The target is a PepSY domain-containing protein from Limosilactobacillus, possibly just one domain of it, and the binder is a 71-residue minibinder. Every structure and binding outcome here is computed by a model, not measured.

Target sequence: MTKKSFKKQAIHLFAVTVLTTSSLGGVVLATTPIASAATVSQSKIKIDEKTAVQKFNKQFKNVKIDEIQLETKGNKFVYEISGSDNQKEYSADVNAKSGKVTNAHSEPANNGEQKNHLNLDKLISRKKANQIAEKAAKKGQGQSWTLENENGTPVWEVEVVNGKKSTEVKINAQSKKVLNVEQDN

Starting design: QYQEYILDPNNPDERAIIRTAKRLSRAQRRLRQLKEAGDPEDAEEIDDLESLIALLQARLARYLARFDAAQ

Computed backbone of the complex, before any changes:
């Protein structure tokens, strides 16, 4: 099944990347390689996701949370939090060490998109989700964590990285049950 | 090269593709803006964005490969 909801963005990703890299360094027909992610120590994560949401809601008052992403950006961890009200979708980054909010932006709400807002009360923490995911993957360290509702169920998805291999683990954020383990090389 | 995808944002796997593509597009636009400005104070953010872009490109490629295989 193929849909056009964001084709122009996906289409331009491949074309823009190739044109940018191919024009550098004096005529190189470079393809964009799939690079191994360098692991970053989780000790650099100083604030938790509840604190990050509080920082986000100081920036965007009365906005309900739709998604929390934590992942590497350089040698840092950065939250990207998305939320909405009846009129707009809002996003901002929150530095996982300092709590500084950057890249705050909004856009009109997509009327065709269902929103199941998150309520962090009674959900397992990112730290707990990480422990469960690393155990399920057997080897590696968590490097990316996403919390969102999947069809009304709050789910943590954790990317566990071991060298060049990554394992994606989905966890029911209420029950702690591992829903899926999928290894990608 | 250019490929078109029509994706259902209510399907979790397809929403993951949409989310990753939007984040990548936003990061690439920001990187282009910083490089065009040419401010040496932006060097660290440029390096950080290049790292994030590589990560998102790899993730998007994996997600698209899974989607293509499932069709």
């Amino acid at each position: 099944m193929t849909k056009k909801s964001f084709k122009k963005q996906a289409i331009h990703l491949f074309a823009v990347t190739v044109l940018t890299t191919s024009s550098l360094g004096g005529v190189v027909l470079a393809t964009t390689p799939i690079a191994s992610a360098a692991t970053v120590s989780q000790s650099k994560i100083k604030i938790d996701e509840k604190t990050a949401v509080q920082k986000f809601n100081k920036q965007f008052k009365n906005v309900k949370i739709d998604e929390i992403q934590l992942e590497t950006k350089g040698n840092k961890f950065v939250y990207e939090i998305s939320g909405s009200d009846n009129q707009k979708e809002y996003s901002a980054d929150v530095n996982a060490k300092s709590g500084k909010v950057t890249n705050a932006h909004s856009e009109p709400a997509n009327n065709g998109e269902q929103k199941n807002h998150l309520n962090l009360d009674k959900l397992i923490s990112r730290k707990k989700a990480n422990q469960i995911a690393e155990k399920a993957a057997k080897k590696g360290q968590g490097q990316s964590w996403t919390l969102e509702n999947e069809n009304g169920t709050p789910v943590w998805e954790v990317e566990v990285v071991n060298g060049k291999k990554s394992t994606e683990v989905k966890i029911n954020a209420q029950s702690k049950k591992v829903l899926n383990v999928e290894q990608d090389n | 090269q250019y490929q078109e995808y029509i994706l259902d944002p209510n399907n979790p796997d397809e929403r993951a593709i949409i989310r990753t593509a939007k984040r990548l597009s936003r990061a690439q636009r920001r990187l282009r803006q910083l490089k065009e400005a040419g401010d040496p104070e932006d060097a660290e953010e440029i390096d950080d964005l290049e790292s994030l872009i590589a990560l998102l490109q790899a993730r998007l490629a994996r997600y698209l490969a899974r989607f293509d295989a499932a069709q």

The binder has a short opening strand and two helices, which lie across the target's strands. Arginines on both helices face acidic target residues, while the early part of the second helix meets the target's Lys73 and Lys76. Each step makes swaps in the binder, starting from the parent, the best design so far.

What happens with leucine in place of Gln3 and isoleucine in place of Tyr5, strand residues with no steady hold on the target?

Prediction: The variant is a far poorer predicted binder, with no reliable pose. The contacts do not explain why, and neither swap can be singled out.

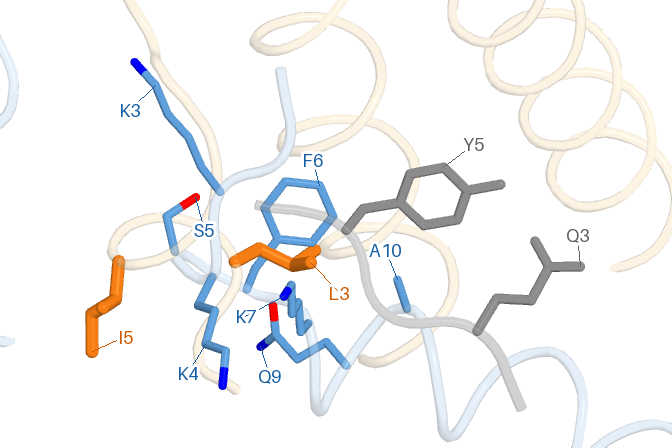
Leu3 and Ile5 overlaid on the parent's pose near target Lys7, Gln9 and Ala10, with old side chains gray, new ones orange and target residues blue. The close-ups each come from a single predicted structure, whose polar contacts are dashed; only those that persist from model to model count as bonds in the text.

Strand residue Ile6 grazes the target's Met1, and Ile17 in the first helix has no steady partner. What about threonine in place of Ile6 and leucine in place of Ile17?

Prediction: The modelled interaction gets much weaker, and no placement is convincing. So little contact is at stake that the cause is unclear.

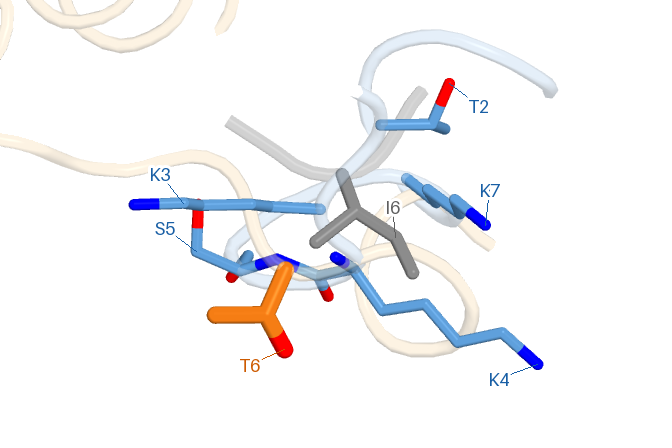
Thr6 overlaid on the parent's pose near target Lys3, Lys4 and Lys7.

In the second helix, Glu44 forms a salt bridge with target Lys76, and Arg66 with target Glu168, Glu182 and Asp184. What follows from lysine in place of Glu44 and phenylalanine in place of Arg66?

Prediction: This design is predicted to bind far worse and finds no dependable pose. Both swaps remove complementary charges, so either could be responsible.

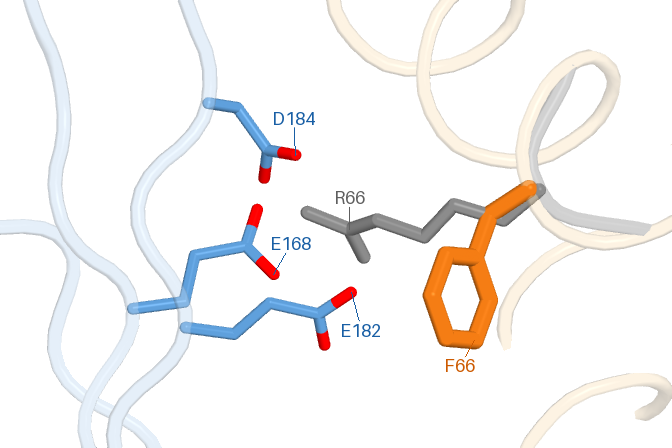
Phe66 overlaid on the parent's pose by target Glu168, Glu182 and Asp184.

What does methionine in place of Gln3 do at this uncontacted strand position?

Prediction: The swap is predicted to be harmful. Met3 rests against target Ile11 and Phe14, but the binder shifts, losing links from its Asp13 to target Lys170 and its Arg26 to target His105. Those losses may outweigh the gains.

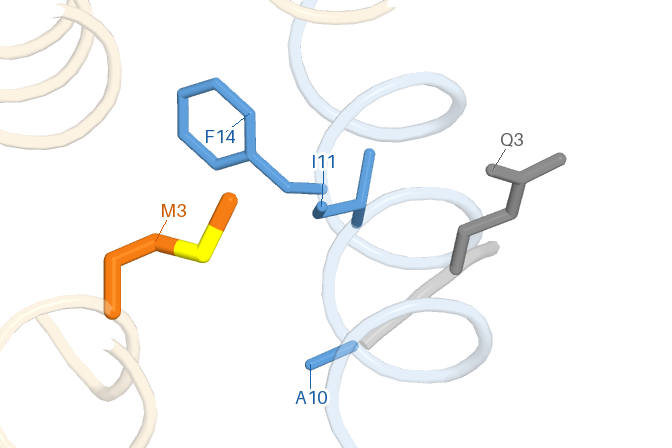
Met3 near target Ile11 and Phe14, with the old binder overlaid on the new pose.

Arg30, in the first helix, only brushes target Asn103. How does glutamine in place of Arg30 fare?

Prediction: It is a better predicted binder and becomes the parent. Gln30 hydrogen-bonds to Asn103, and binder Glu45 gains a salt bridge to target Lys73. A shorter, neutral side chain seems to suit this uncharged neighbor.

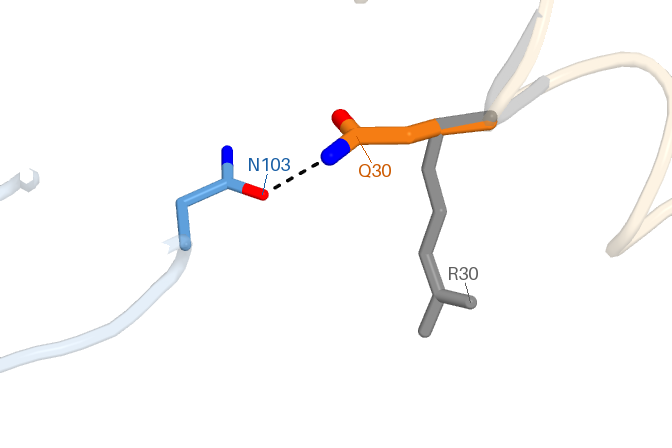
Gln30 beside target Asn103, with the old binder overlaid on the new pose.

Arg62, in the second helix, pairs with target Glu159, Glu168 and Asp184. What comes of leucine in place of Arg62?

Prediction: The variant is predicted to bind much worse. The pose moves and Leu62 still touches Asp184, but the salt bridges are gone, suggesting that this acidic patch needs a positive charge.

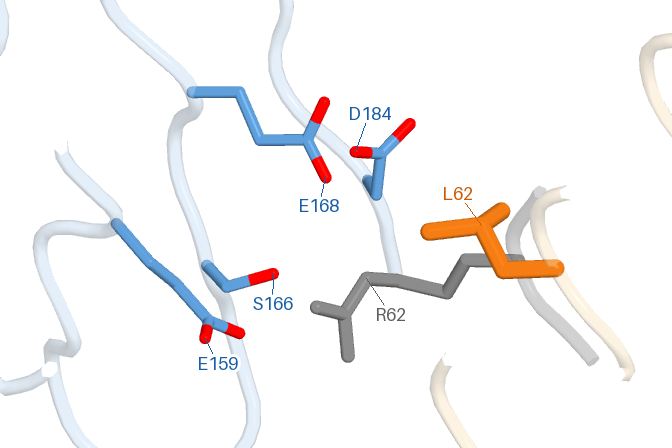
Leu62 with target Glu159, Glu168 and Asp184.

Leu24 in the first helix skims target Leu29, while Arg59 in the second bridges target Glu71 and Glu159. What about methionine in place of Leu24 and leucine in place of Arg59?

Prediction: The modelled interaction gets far weaker, leaving no trustworthy pose. Losing Arg59's charge is the likelier cause, though it is not tested alone.

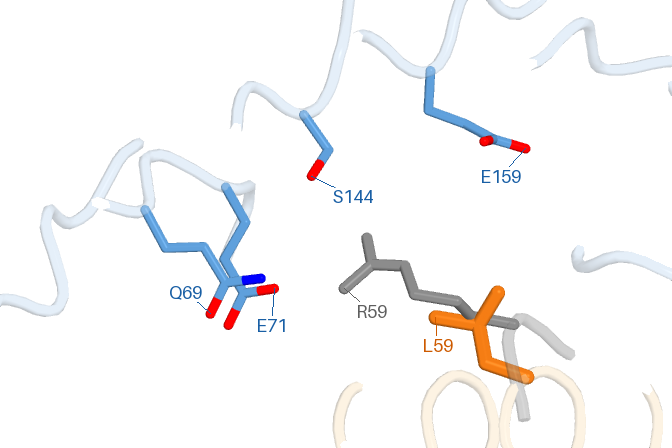
Leu59 with target Gln69, Glu71, Ser144 and Glu159.

Ile6 has no steady contact in this parent, and Gln30 hydrogen-bonds to target Asn103. What happens with glutamate in place of Ile6 and isoleucine in place of Gln30?

Prediction: The pair is predicted to bind far better, and this design becomes the parent. Ile30 lies against Asn103, while Glu6 just reaches target Gln9. The binder resettles, its Asn10 gaining a backbone hydrogen bond to target Asn151 and its Arg15 and Arg19 fitting against target Glu148 and Thr146. The new seating may explain the gain, but neither swap can take sole credit.

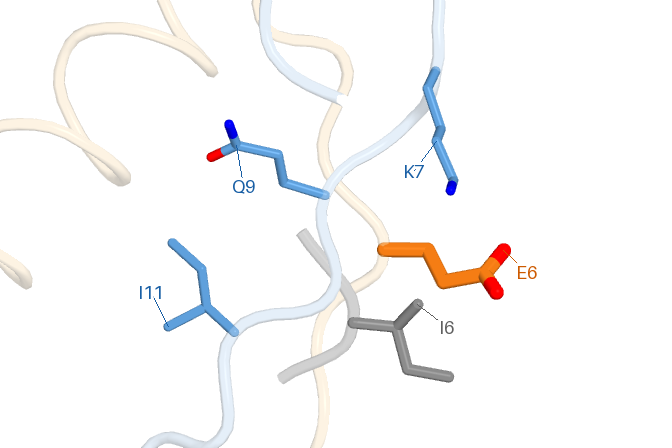
Glu6 near target Lys7, Gln9 and Ile11.

In the first helix, Lys22 sits near the like-charged target Lys115, and Arg26 bonds with target Glu80, Ser91, Asp93 and the Asn103 backbone. What follows from arginine in place of Lys22 and tryptophan in place of Arg26?

Prediction: Together they are predicted to be very harmful. In a shifted pose, Arg22 reaches target Gln9 and Glu89, and Trp26 leans on target His105. These contacts probably cannot replace Arg26's polar network, although the swaps are not separated.

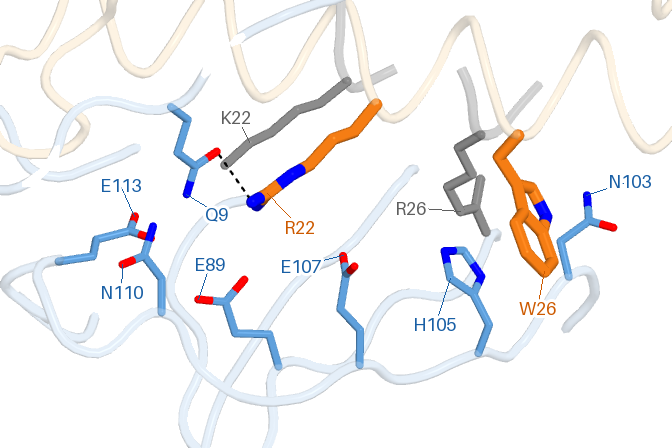
Arg22 and Trp26 with target Gln9, Glu89, Asn103 and His105.

Ala54, in the second helix, lightly touches target Ile34. How does glutamate in place of Ala54 fare?

Prediction: The result is a much poorer predicted binder. Glu54 finds no steady partner, and the binder moves, giving up the recent gains at target Thr146, Glu148 and Asn151. A larger, charged group may sit badly by this nonpolar neighbor.

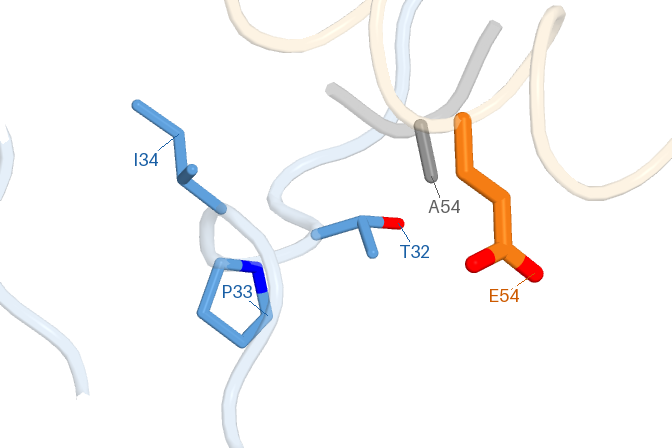
Glu54 near target Thr32, Pro33 and Ile34.

In this parent, Gln3 makes a backbone-to-backbone hydrogen bond with target Leu13. What does leucine in place of Gln3 do on its own?

Prediction: The swap is predicted to be harmless, and the parent stays. Leu3 keeps the bond, as expected for one that uses no side chain. The earlier pair containing this swap had a different parent, so its outcome still cannot be pinned on Ile5.

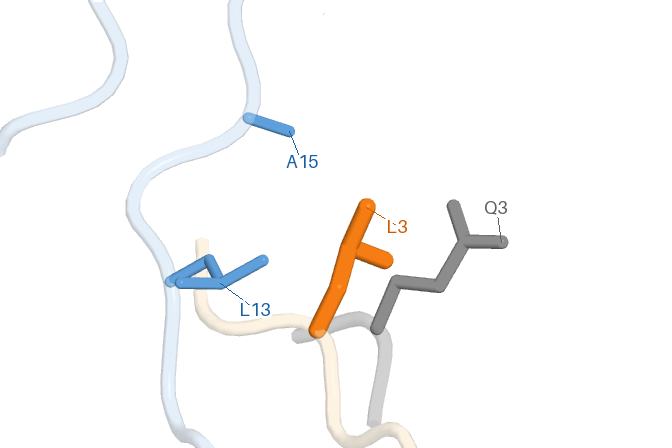
Leu3 beside target Leu13 and Ala15.

Neither Lys35 in the first helix nor Gln57 in the second has a steady partner. What about arginine in place of Lys35 and asparagine in place of Gln57?

Prediction: The modelled interaction is about as strong as before, so the parent is kept. The pose shifts, Arg35 stays free, and Asn57 merely grazes target Leu13, Phe14 and Val16. Both conservative swaps appear peripheral.

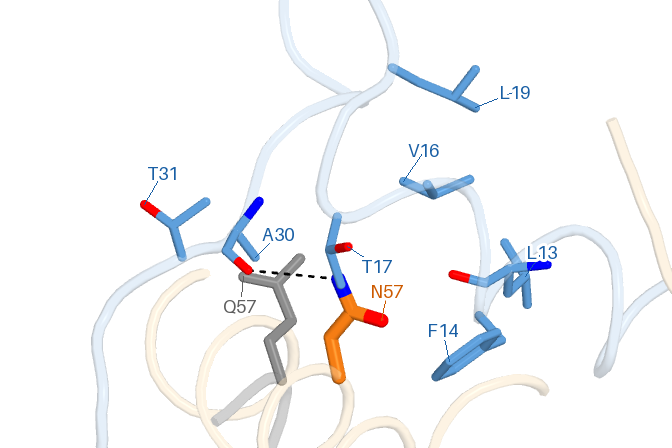
Asn57 near target Leu13, Phe14 and Val16.

Arg23, in the first helix, hydrogen-bonds to target Gln69 and bridges target Glu71 and Glu80. What comes of aspartate in place of Arg23?

Prediction: The variant is predicted to bind far worse, with no credible pose. Aspartate would lose those bridges and probably repel the glutamates.

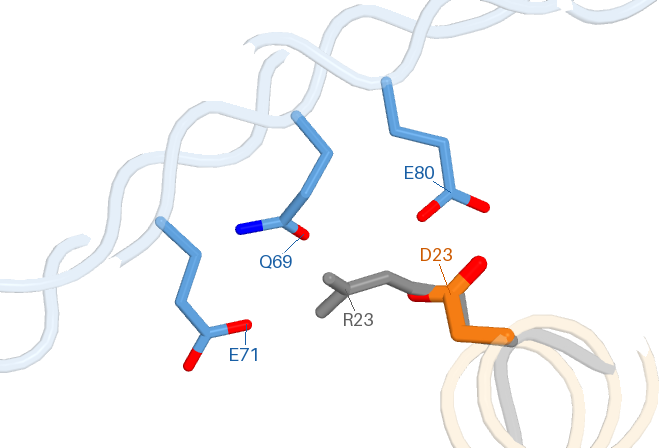
Asp23 overlaid on the parent's pose by target Gln69, Glu71 and Glu80.

Leu49, in the second helix, rests on target Lys73. What happens with aspartate in place of Leu49?

Prediction: Predicted binding is essentially unchanged, and the parent remains. The pose shifts, and Asp49 keeps the contact while adding a salt bridge. Lysine offers both a greasy stem and a charged tip, which may let either residue serve.

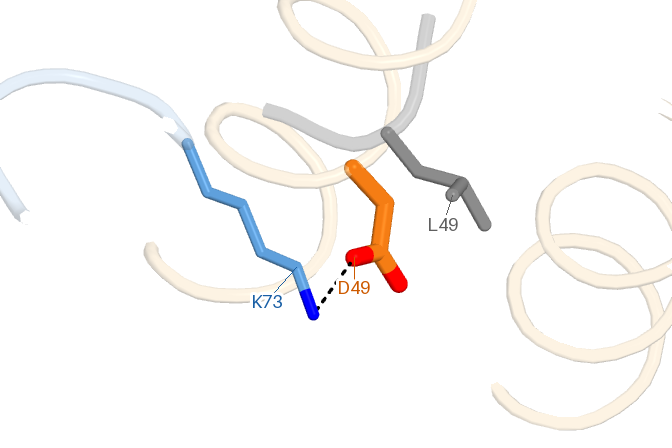
Asp49 beside target Lys73.

Arg19, in the first helix, lies against target Glu67 and Thr146 and pairs with target Glu148 and Glu157. How does asparagine in place of Arg19 fare?

Prediction: The modelled interaction gets weaker. Asn19 hydrogen-bonds to Glu148, but likely lacks the reach and charge to engage the whole patch.

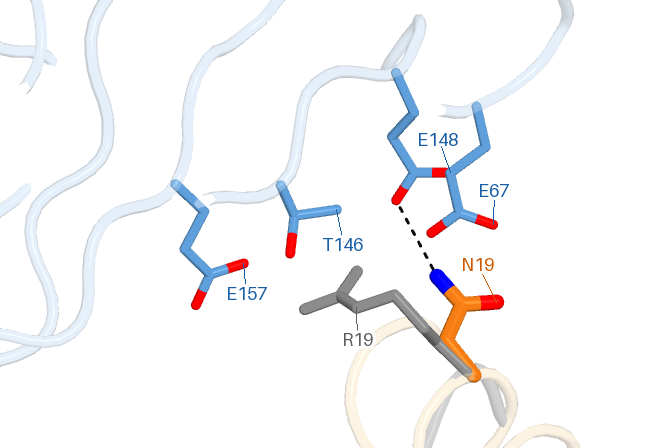
Asn19 with target Glu67, Thr146, Glu148 and Glu157.

Arg15, a helical turn earlier, rests on target Glu148 and forms a salt bridge with it. What does glycine in place of Arg15 do?

Prediction: This is a poorer predicted binder. Gly15 holds no steady contact, and the pose shifts. The lost bridge is a plausible cause, and glycine may also loosen the helix.

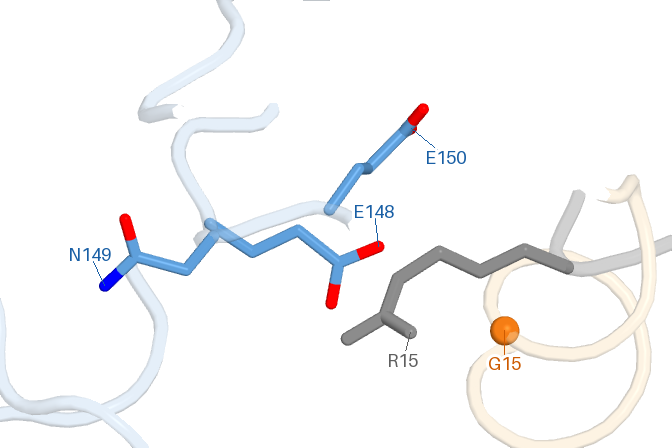
Gly15 near target Glu148, Asn149 and Glu150.

The best design overall carries glutamate in place of Ile6 and isoleucine in place of the original Arg30. It is predicted to bind far better than the start, with a confidently modelled interface.

Final design: QYQEYELDPNNPDERAIIRTAKRLSRAQRILRQLKEAGDPEDAEEIDDLESLIALLQARLARYLARFDAAQ

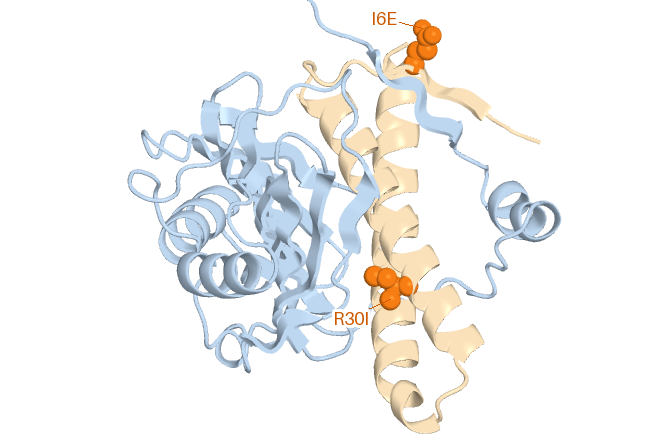
The final complex, with the target pale blue, the binder pale orange and side chains that differ from the start as orange spheres.

Against this target, the predictions favor long, positive side chains facing the acidic strands. Single swaps support arginine at binder positions 23 and 62 most strongly, and at 15 and 19 as well. Arg26, Arg59 and Arg66 look important too, though each is changed only alongside another residue. The target's Lys73 and Lys76 are met by binder Glu44, Glu45 and Asp48, with leucine or aspartate acceptable at 49.

The predictions also favor an uncharged residue at binder position 30, best as isoleucine combined with Glu6. In that design, the backbones of binder Gln3, Tyr5 and Leu7 pair with the target's Gln9-to-Leu13 stretch. The changes to avoid are neutralizing or reversing the interface arginines, putting glutamate at the small Ala54 position, and adding a local contact, as Met3 does, at the cost of the overall seating.